# Side-chain replacements in a nanobody designed against an HPt domain

The target was an HPt domain-containing protein from a Planctomycetota bacterium.

Target sequence: MGEDNRNPQEPIGSELVREDASFADIVVQFVEGLDGRLARMEEAMRAGDFEALRVAAHQLKGTGAGYGYPVLTERARELEQFAKSRTLDECANALAELKETCERVVVDANQ

Starting nanobody, numbered sequentially along the chain: QVQLVESGGGLVQPGGRLRLSCAASGFSSNIESIQWYRQSPGTERELVAAIFFIGGEVDYGDSVKGRFTISRDNAKTTVYLEMNSLKPEDTATYYCSADINAPDYWGRGTQVTVSS

Computed backbone of the complex, before any changes:
């Protein structure tokens, strides 16, 4: 588990839902899948499998902004870059940043 | 259960062209994206192209940019990879992969051989 302190981080809502609430259902499905994506990335890190890590990061990079989370795309882009370079410490840091960002994600921040 | 079936591979001369297809069937979950990867013996899988369904974004590996085009049909059941100006370096097994917010699905692959 990451750091246990309660950062006063504002929730990150979907820009797609903010513009049109009718998209909430597909965004819920995306958000519910984030834990599974993170688990696959963590497993790839433990195995030293930079190819699997790169693939998973590329998938999230391409999908995040489309669901209204450009910050997820940016974090995934950084992770993908480090996975291509096969630099384990940088991948670990980038994955930690991605995980922290995912913990802030909500479907609609205006609730 | 998702099934991904690649087709369209074969033997072609340098400068030739091929069109690969990735047909998805048995689908009960939303596909988030389809990617093409390729692999030659002794190498890691290399991203060739990807198409992302919600945002409509496409992406290409550096070695194929400008020569390959990824697209999907109107029925959204098949993704195509148009390969032009083929080179011997493009010889590989080409796999399609589907991201469904769950374990990745991979096809069995289709062989492309560019013989000088």
């Amino acid at each position: 588990m990451g750091e246990d302190n309660r950062n006063p981080q504002e929730p990150i809502g979907s820009e797609l839902v903010r513009e049109d609430a009718s998209f909430a259902d597909i965004v819920v499905q995306f958000v519910e899948g984030l834990d599974g994506r993170l688990a696959r990335m963590e497993e790839a890190m433990r195995a030293g499998d930079f190819e699997a890590l790169r693939v998973a990061a590329h998938q999230l990079k391409g999908t995040g902004a489309g669901y209204g989370y450009p910050v997820l795309t940016e974090r995934a882009r950084e992770l993908e870059q480090f996975a291509k370079s096969r630099t384990l410490d940088e991948c670990a840091n980038a994955l930690a940043e991605l995980k922290e960002t995912c913990e802030r994600v909500v479907v609609d921040a205006n609730q | 259960q998702v099934q991904l079936v690649e087709s369209g591979g074969g033997l072609v001369q340098p400068g030739g062209r091929l069109r690969l297809s990735c047909a998805a069937s048995g689908f009960s979950s939303n596909i988030e994206s389809i990617q093409w990867y390729r692999q030659s013996p002794g190498t890691e899988r290399e991203l060739v192209a990807a198409i992302f369904f919600i945002g409509g974004e496409v992406d290409y590996g550096d070695s194929v940019k400008g020569r390959f085009t990824i697209s999907r049909d109107n029925a959204k059941t098949t993704v195509y990879l148009e390969m032009n100006s083929l080179k011997p370096e493009d010889t590989a097994t080409y796999y399609c992969s589907a991201d469904i917010n769950a374990p990745d699905y991979w096809g069995r692959g289709t062989q492309v051989t560019v013989s000088s």

All structures and binding outcomes described here were computational predictions rather than measurements.

## Step 1: D59S+S97A

On the matter of D59S+S97A, predicted binding suffered greatly, and the variant could not be placed confidently on the target. Binder D59, in CDR2, had formed a hydrogen bond to target H58 and a salt bridge with target K61, whereas S97, in CDR3, only grazed target Q59. Serine is shorter than aspartate and uncharged, making D59S the likelier cause, although the replacements were not separated. The starting design remained the current lead.

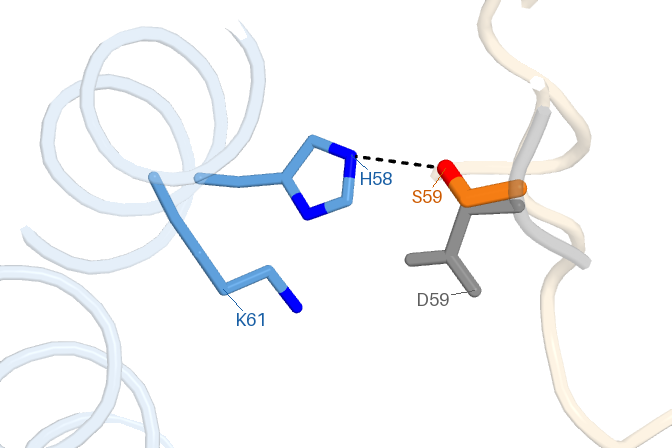
D59S beside target H58 and K61, with the old side chain in gray, the new one in orange and target residues in blue. In every panel, a dashed line is a polar contact in that particular model; the discussion ignores those that don't recur across predictions.

## Step 2: E32I+N101Q

The binder was changed by E32I+N101Q. What followed was a large impairment of predicted binding, with no reliable pose. In CDR1, E32 had packed against target Y67 and hydrogen-bonded to it, a bond an isoleucine side chain cannot make. In CDR3, N101 had rested on target G33 while hydrogen-bonding to target R37 and the backbone of Q29. Glutamine retains the amide but may have carried it too far out.

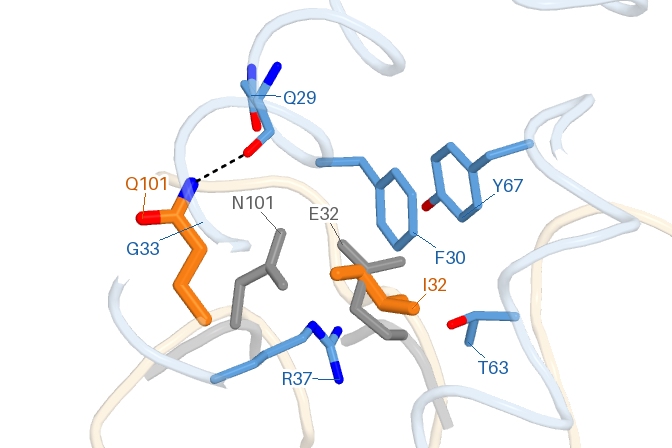
N101Q and E32I with target Q29, F30, G33, R37, T63 and Y67.

## Step 3: F52S+P103W

F52S+P103W rendered the binder far less potent in predicted binding. The ring of F52, in CDR2, had covered target H58, Q59 and G62, but serine merely brushed target G62 and T63. CDR3 position 103 stayed marginal to target R40. Binder E32 exchanged its hydrogen bond to target Y67 for a salt bridge with R37, and binder N101 lost its bond to that arginine. New packing by binder A102 on target G33 and R37 apparently could not offset these losses.

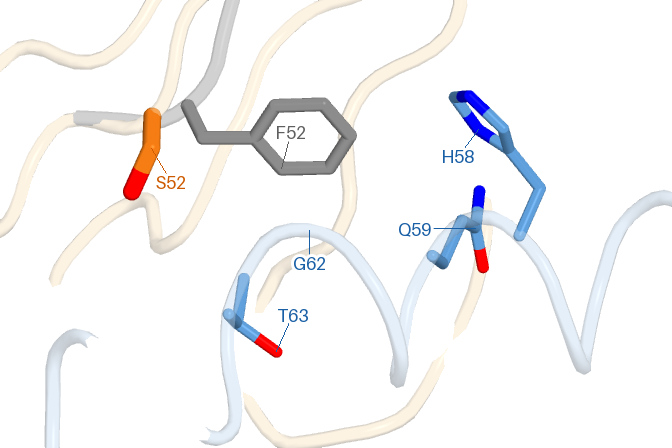
F52S with target H58, Q59, G62 and T63.

## Step 4: A50Q+N101G

With A50Q+N101G, predicted binding suffered severely, and no dependable complex emerged. Glycine removed the amide with which binder N101 had engaged target Q29 and R37, and probably loosened CDR3. A50, in CDR2, had only slight contact with target H58, but a much longer glutamine could have crowded that site.

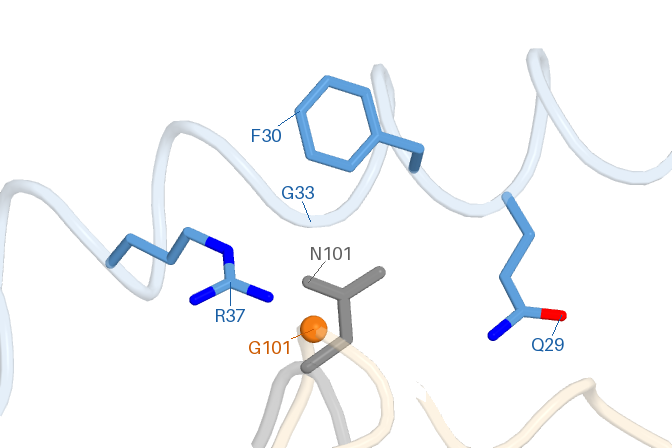
N101G with target Q29, F30, G33 and R37.

## Step 5: F52S+N101S

The next change was F52S+N101S. The predicted consequence was a large impairment, and the binding pose was unresolved. Serine lacks both the broad face that binder F52 laid over target H58, Q59 and G62 and the reach of N101 between target Q29 and R37. Two separate patches were therefore probably weakened at once.

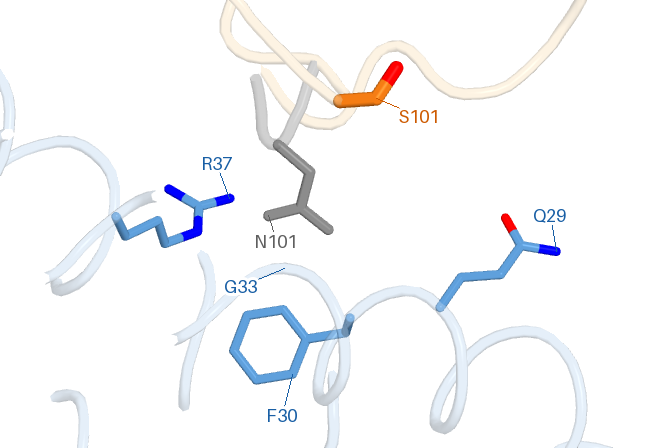
N101S with target Q29, F30, G33 and R37, the variant superimposed on the earlier design's pose.

## Step 6: D99E+A102G

D99E+A102G, both in CDR3, made the binder less potent in predicted binding. Locally, little changed: E99 kept the salt bridge with target R37 and the packing on Q59, while G102 kept the backbone hydrogen bond to target R40. Elsewhere, binder E32 and Q35 lost their hydrogen bonds to target Y67 and Q59, respectively, and binder F52 left target H58. Gains at target Q29, R37 and E51 seemingly did not compensate. The longer acid may have shifted the binder's seating.

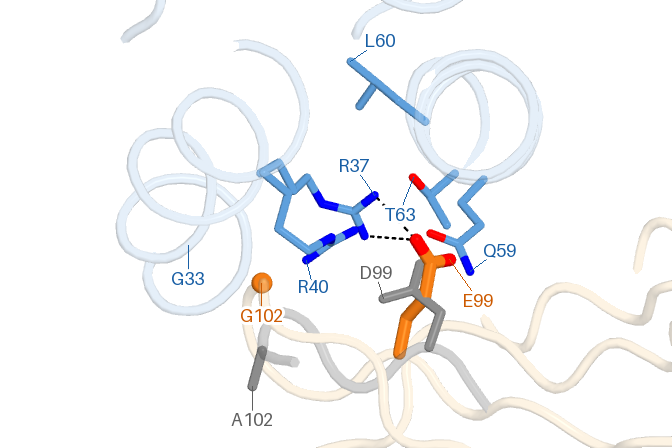
D99E and A102G with target G33, R37, R40, Q59, L60 and T63.

## Step 7: G55A+D104A

In the case of G55A+D104A, predicted binding suffered. Binder D104, in CDR3, had made a salt bridge with target R40 and a hydrogen bond to target Q59, and alanine scarcely reached either. In CDR2, A55 only skimmed target G62 and G66, adding little. The missing polar group at 104 was the more evident explanation, though losing glycine could also have strained CDR2.

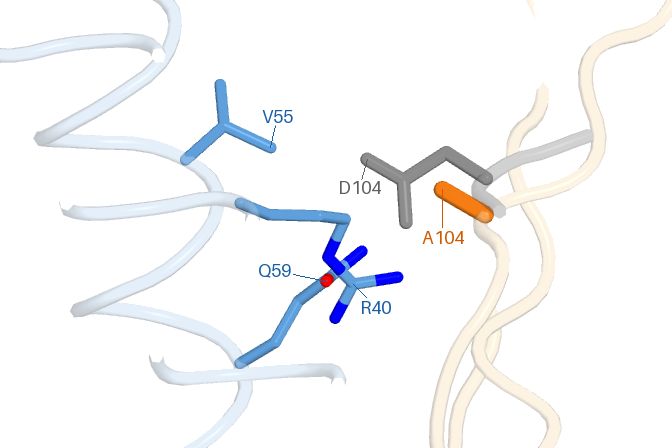
D104A with target R40, V55 and Q59.

## Step 8: F52I+N101P

The binder was altered by F52I+N101P. Predicted binding was heavily impaired, and no pose could be trusted. Isoleucine is hydrophobic, but its branched shape may not reproduce the flat packing of binder F52 over target H58, Q59 and G62. Proline restricts the backbone and has no side-chain group to replace the hydrogen bonds of N101 to target Q29 and R37.

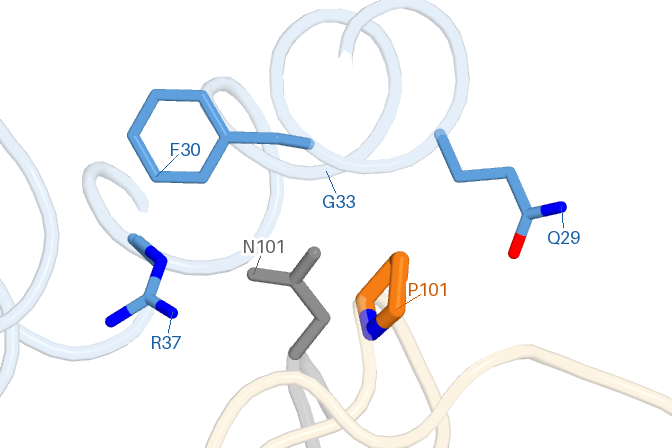
N101P with target Q29, F30, G33 and R37.

## Step 9: F52M+D59K

F52M+D59K rendered the binder much less potent in predicted binding and left its placement uncertain. Lysine put a positive charge where binder D59 had paired with target K61, plausibly turning attraction into repulsion. Methionine substituted a flexible chain for the rigid ring of F52. Both original residues had contacted target H58, so either replacement could have disturbed that patch.

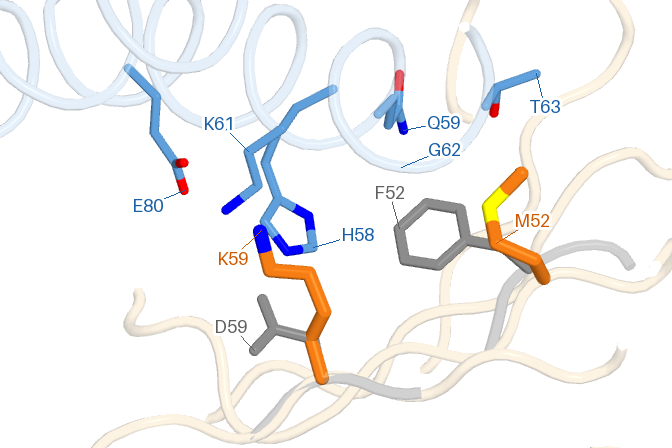
F52M and D59K with target H58, Q59, K61, G62, T63 and E80, the variant overlaid on the earlier design's pose.

## Step 10: F52H+A102E

As for F52H+A102E, predicted binding suffered greatly, with no credible pose. Histidine kept a ring at binder position 52, but a smaller, more polar one, perhaps ill suited to covering target G62. Binder A102 had bonded to target R40 through its backbone, so glutamate added bulk and charge where the contact had required neither.

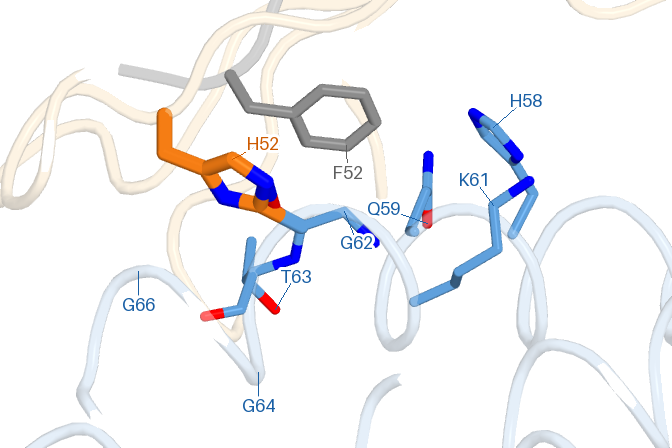
F52H with target H58, Q59, K61, G62, T63, G64 and G66.

## Step 11: E32I+A102D

The binder received E32I+A102D. What followed was impairment of predicted binding. I32 packed on target T63 and Y67 but gave up the hydrogen bond to Y67. Despite its complementary charge, D102 held no stable contact with the target, and the backbone bond to target R40 disappeared. Binder F52 also slid from target H58 and Q59 onto T63. Added packing, including binder I54 on target I26, apparently did not repay these losses.

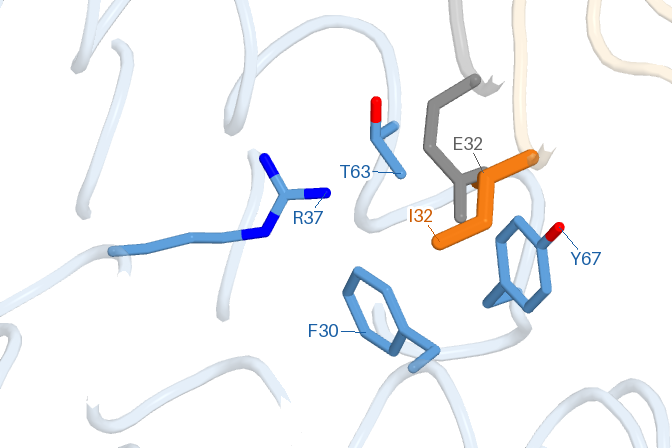
E32I with target F30, R37, T63 and Y67.

## Step 12: N101D+A102E

N101D+A102E left the binder far less potent in predicted binding, without a well-defined complex. Acids might seem suited to target R37 and R40. Aspartate, however, cannot donate a hydrogen bond as binder N101 presumably did to the backbone of target Q29. Additional acids near binder D99 and D104 may also have repelled one another. The starting design was still the current lead.

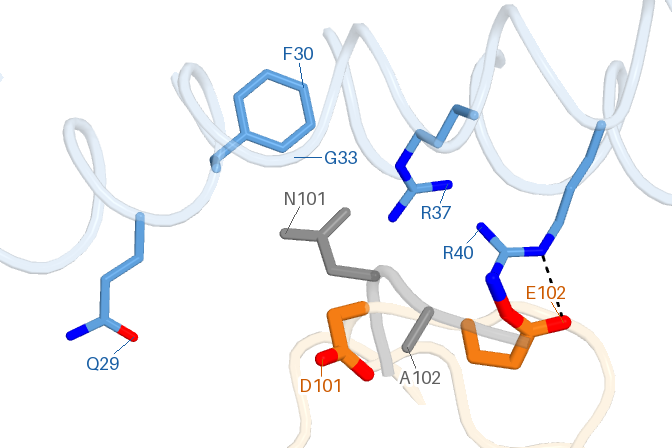
N101D and A102E with target Q29, F30, G33, R37 and R40.

## Step 13: N30P+P103V

On the matter of N30P+P103V, predicted binding improved, and this variant became the current lead. Both positions remained peripheral, with 30 in CDR1 grazing target Q29 and 103 grazing target R40. Binder A102 gained packing on target R37, while N101 lost its hydrogen bond to it. These contacts did not readily explain the gain. Proline may have stiffened CDR1, or its removal may have let CDR3 settle.

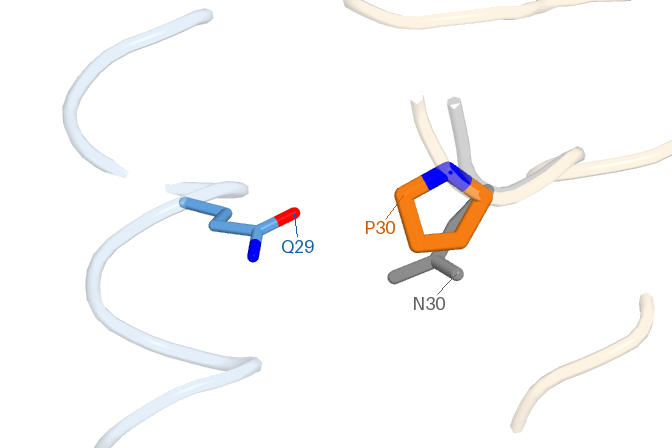
N30P beside target Q29.

## Step 14: I54T+V103E

The current lead was changed by I54T+V103E. No appreciable net effect on binding was predicted, and neither replacement was retained. I54, in CDR2, had packed on target I26, G66 and Y67. Threonine kept only the contact with Y67 but added a hydrogen bond to it, possibly an even exchange. Binder E103 stayed at the fringe of target R40 and formed no salt bridge.

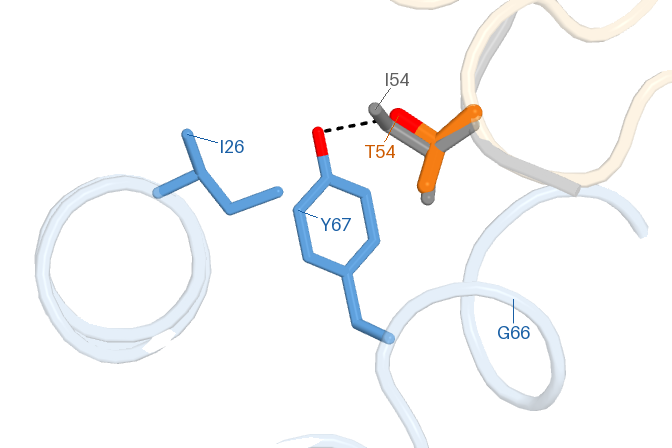
I54T with target I26, G66 and Y67.

## Step 15: A102G+D104N

A102G+D104N rendered the binder more potent in predicted binding, and both replacements entered the current lead. G102 gave up alanine's packing on target G33 and R37 but preserved the backbone bond to R40. N104 still packed on target R40, trading the salt bridge for a hydrogen bond to target Q59. Binder P30 and Q35 gained packing on target Q29 and Q59, respectively, while binder D59 lost its salt bridge with target K61. Together with step 7, this suggested that position 104 needed a polar group more than a charge. A102G had also appeared in the unfavorable step 6, so its own contribution remained unclear.

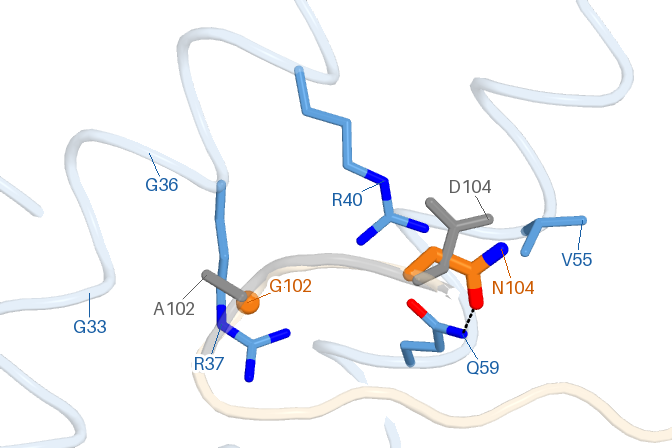
A102G and D104N with target G33, G36, R37, R40, V55 and Q59.

## Step 16: F52W+I54Y

Under F52W+I54Y, predicted binding suffered greatly, and the current lead was kept. W52 preserved the packing on target H58, Q59 and G62, extended it to T63, and hydrogen-bonded to T63 and the Q59 backbone. Y54 packed on target I26 and Y67 but lost G66. These contacts did not account for so large a decline, though two enlarged neighboring rings may have strained CDR2.

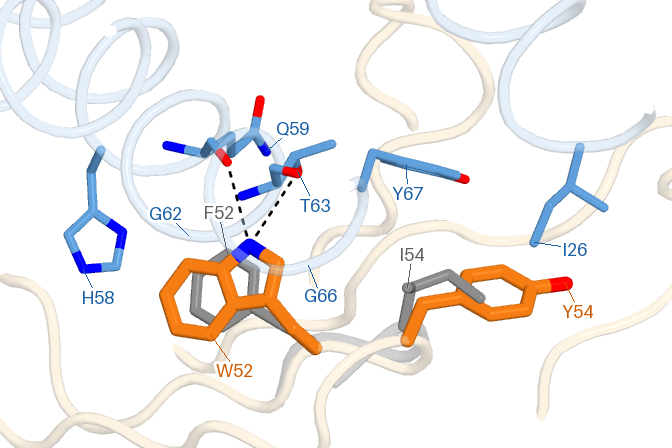
F52W and I54Y with target I26, H58, Q59, G62, T63, G66 and Y67.

## The final design and the preferences of the target

The best design carried N30P+A102G+P103V+D104N. Its predicted binding was far better than that of the starting design, and its interface was modelled with confidence.

Final sequence: QVQLVESGGGLVQPGGRLRLSCAASGFSSPIESIQWYRQSPGTERELVAAIFFIGGEVDYGDSVKGRFTISRDNAKTTVYLEMNSLKPEDTATYYCSADINGVNYWGRGTQVTVSS

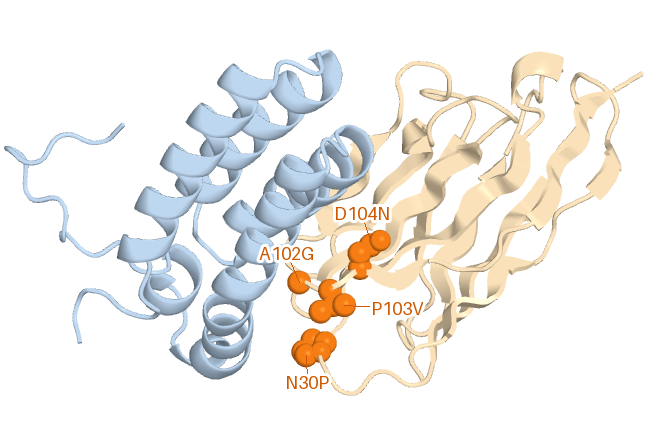
The final complex, with the target in pale blue, the binder in pale orange and side chains differing from the start as orange spheres.

Because replacements always came in pairs, preferences at single positions remained inferences. The predictions favored phenylalanine at binder position 52, lying over target H58, Q59 and G62. Every variant that replaced it, whether with a smaller, nonaromatic or larger residue, fared far worse. Around it, they favored binder D59 bonded to target H58, E32 bonded to target Y67, and a compact isoleucine or threonine at 54. Binder Q35 held target Q59, and the untested framework residues Y37, E44, R45 and L47 met target V55, R86, E51 and R54, and H58, respectively.

In CDR3, the predictions favored aspartate at 99 against target R37, a small uncharged residue at 102 offering its backbone to target R40, and asparagine at 104 between target R40 and Q59. Every variant replacing binder N101 fared far worse, yet N101 was not among the final contacts, so it may have served to shape the loop. Proline at 30 with valine at 103 was favored at the periphery. The changes to avoid were acids at 101 or 102, serine or lysine at 59, alanine at 104, and large rings at both 52 and 54.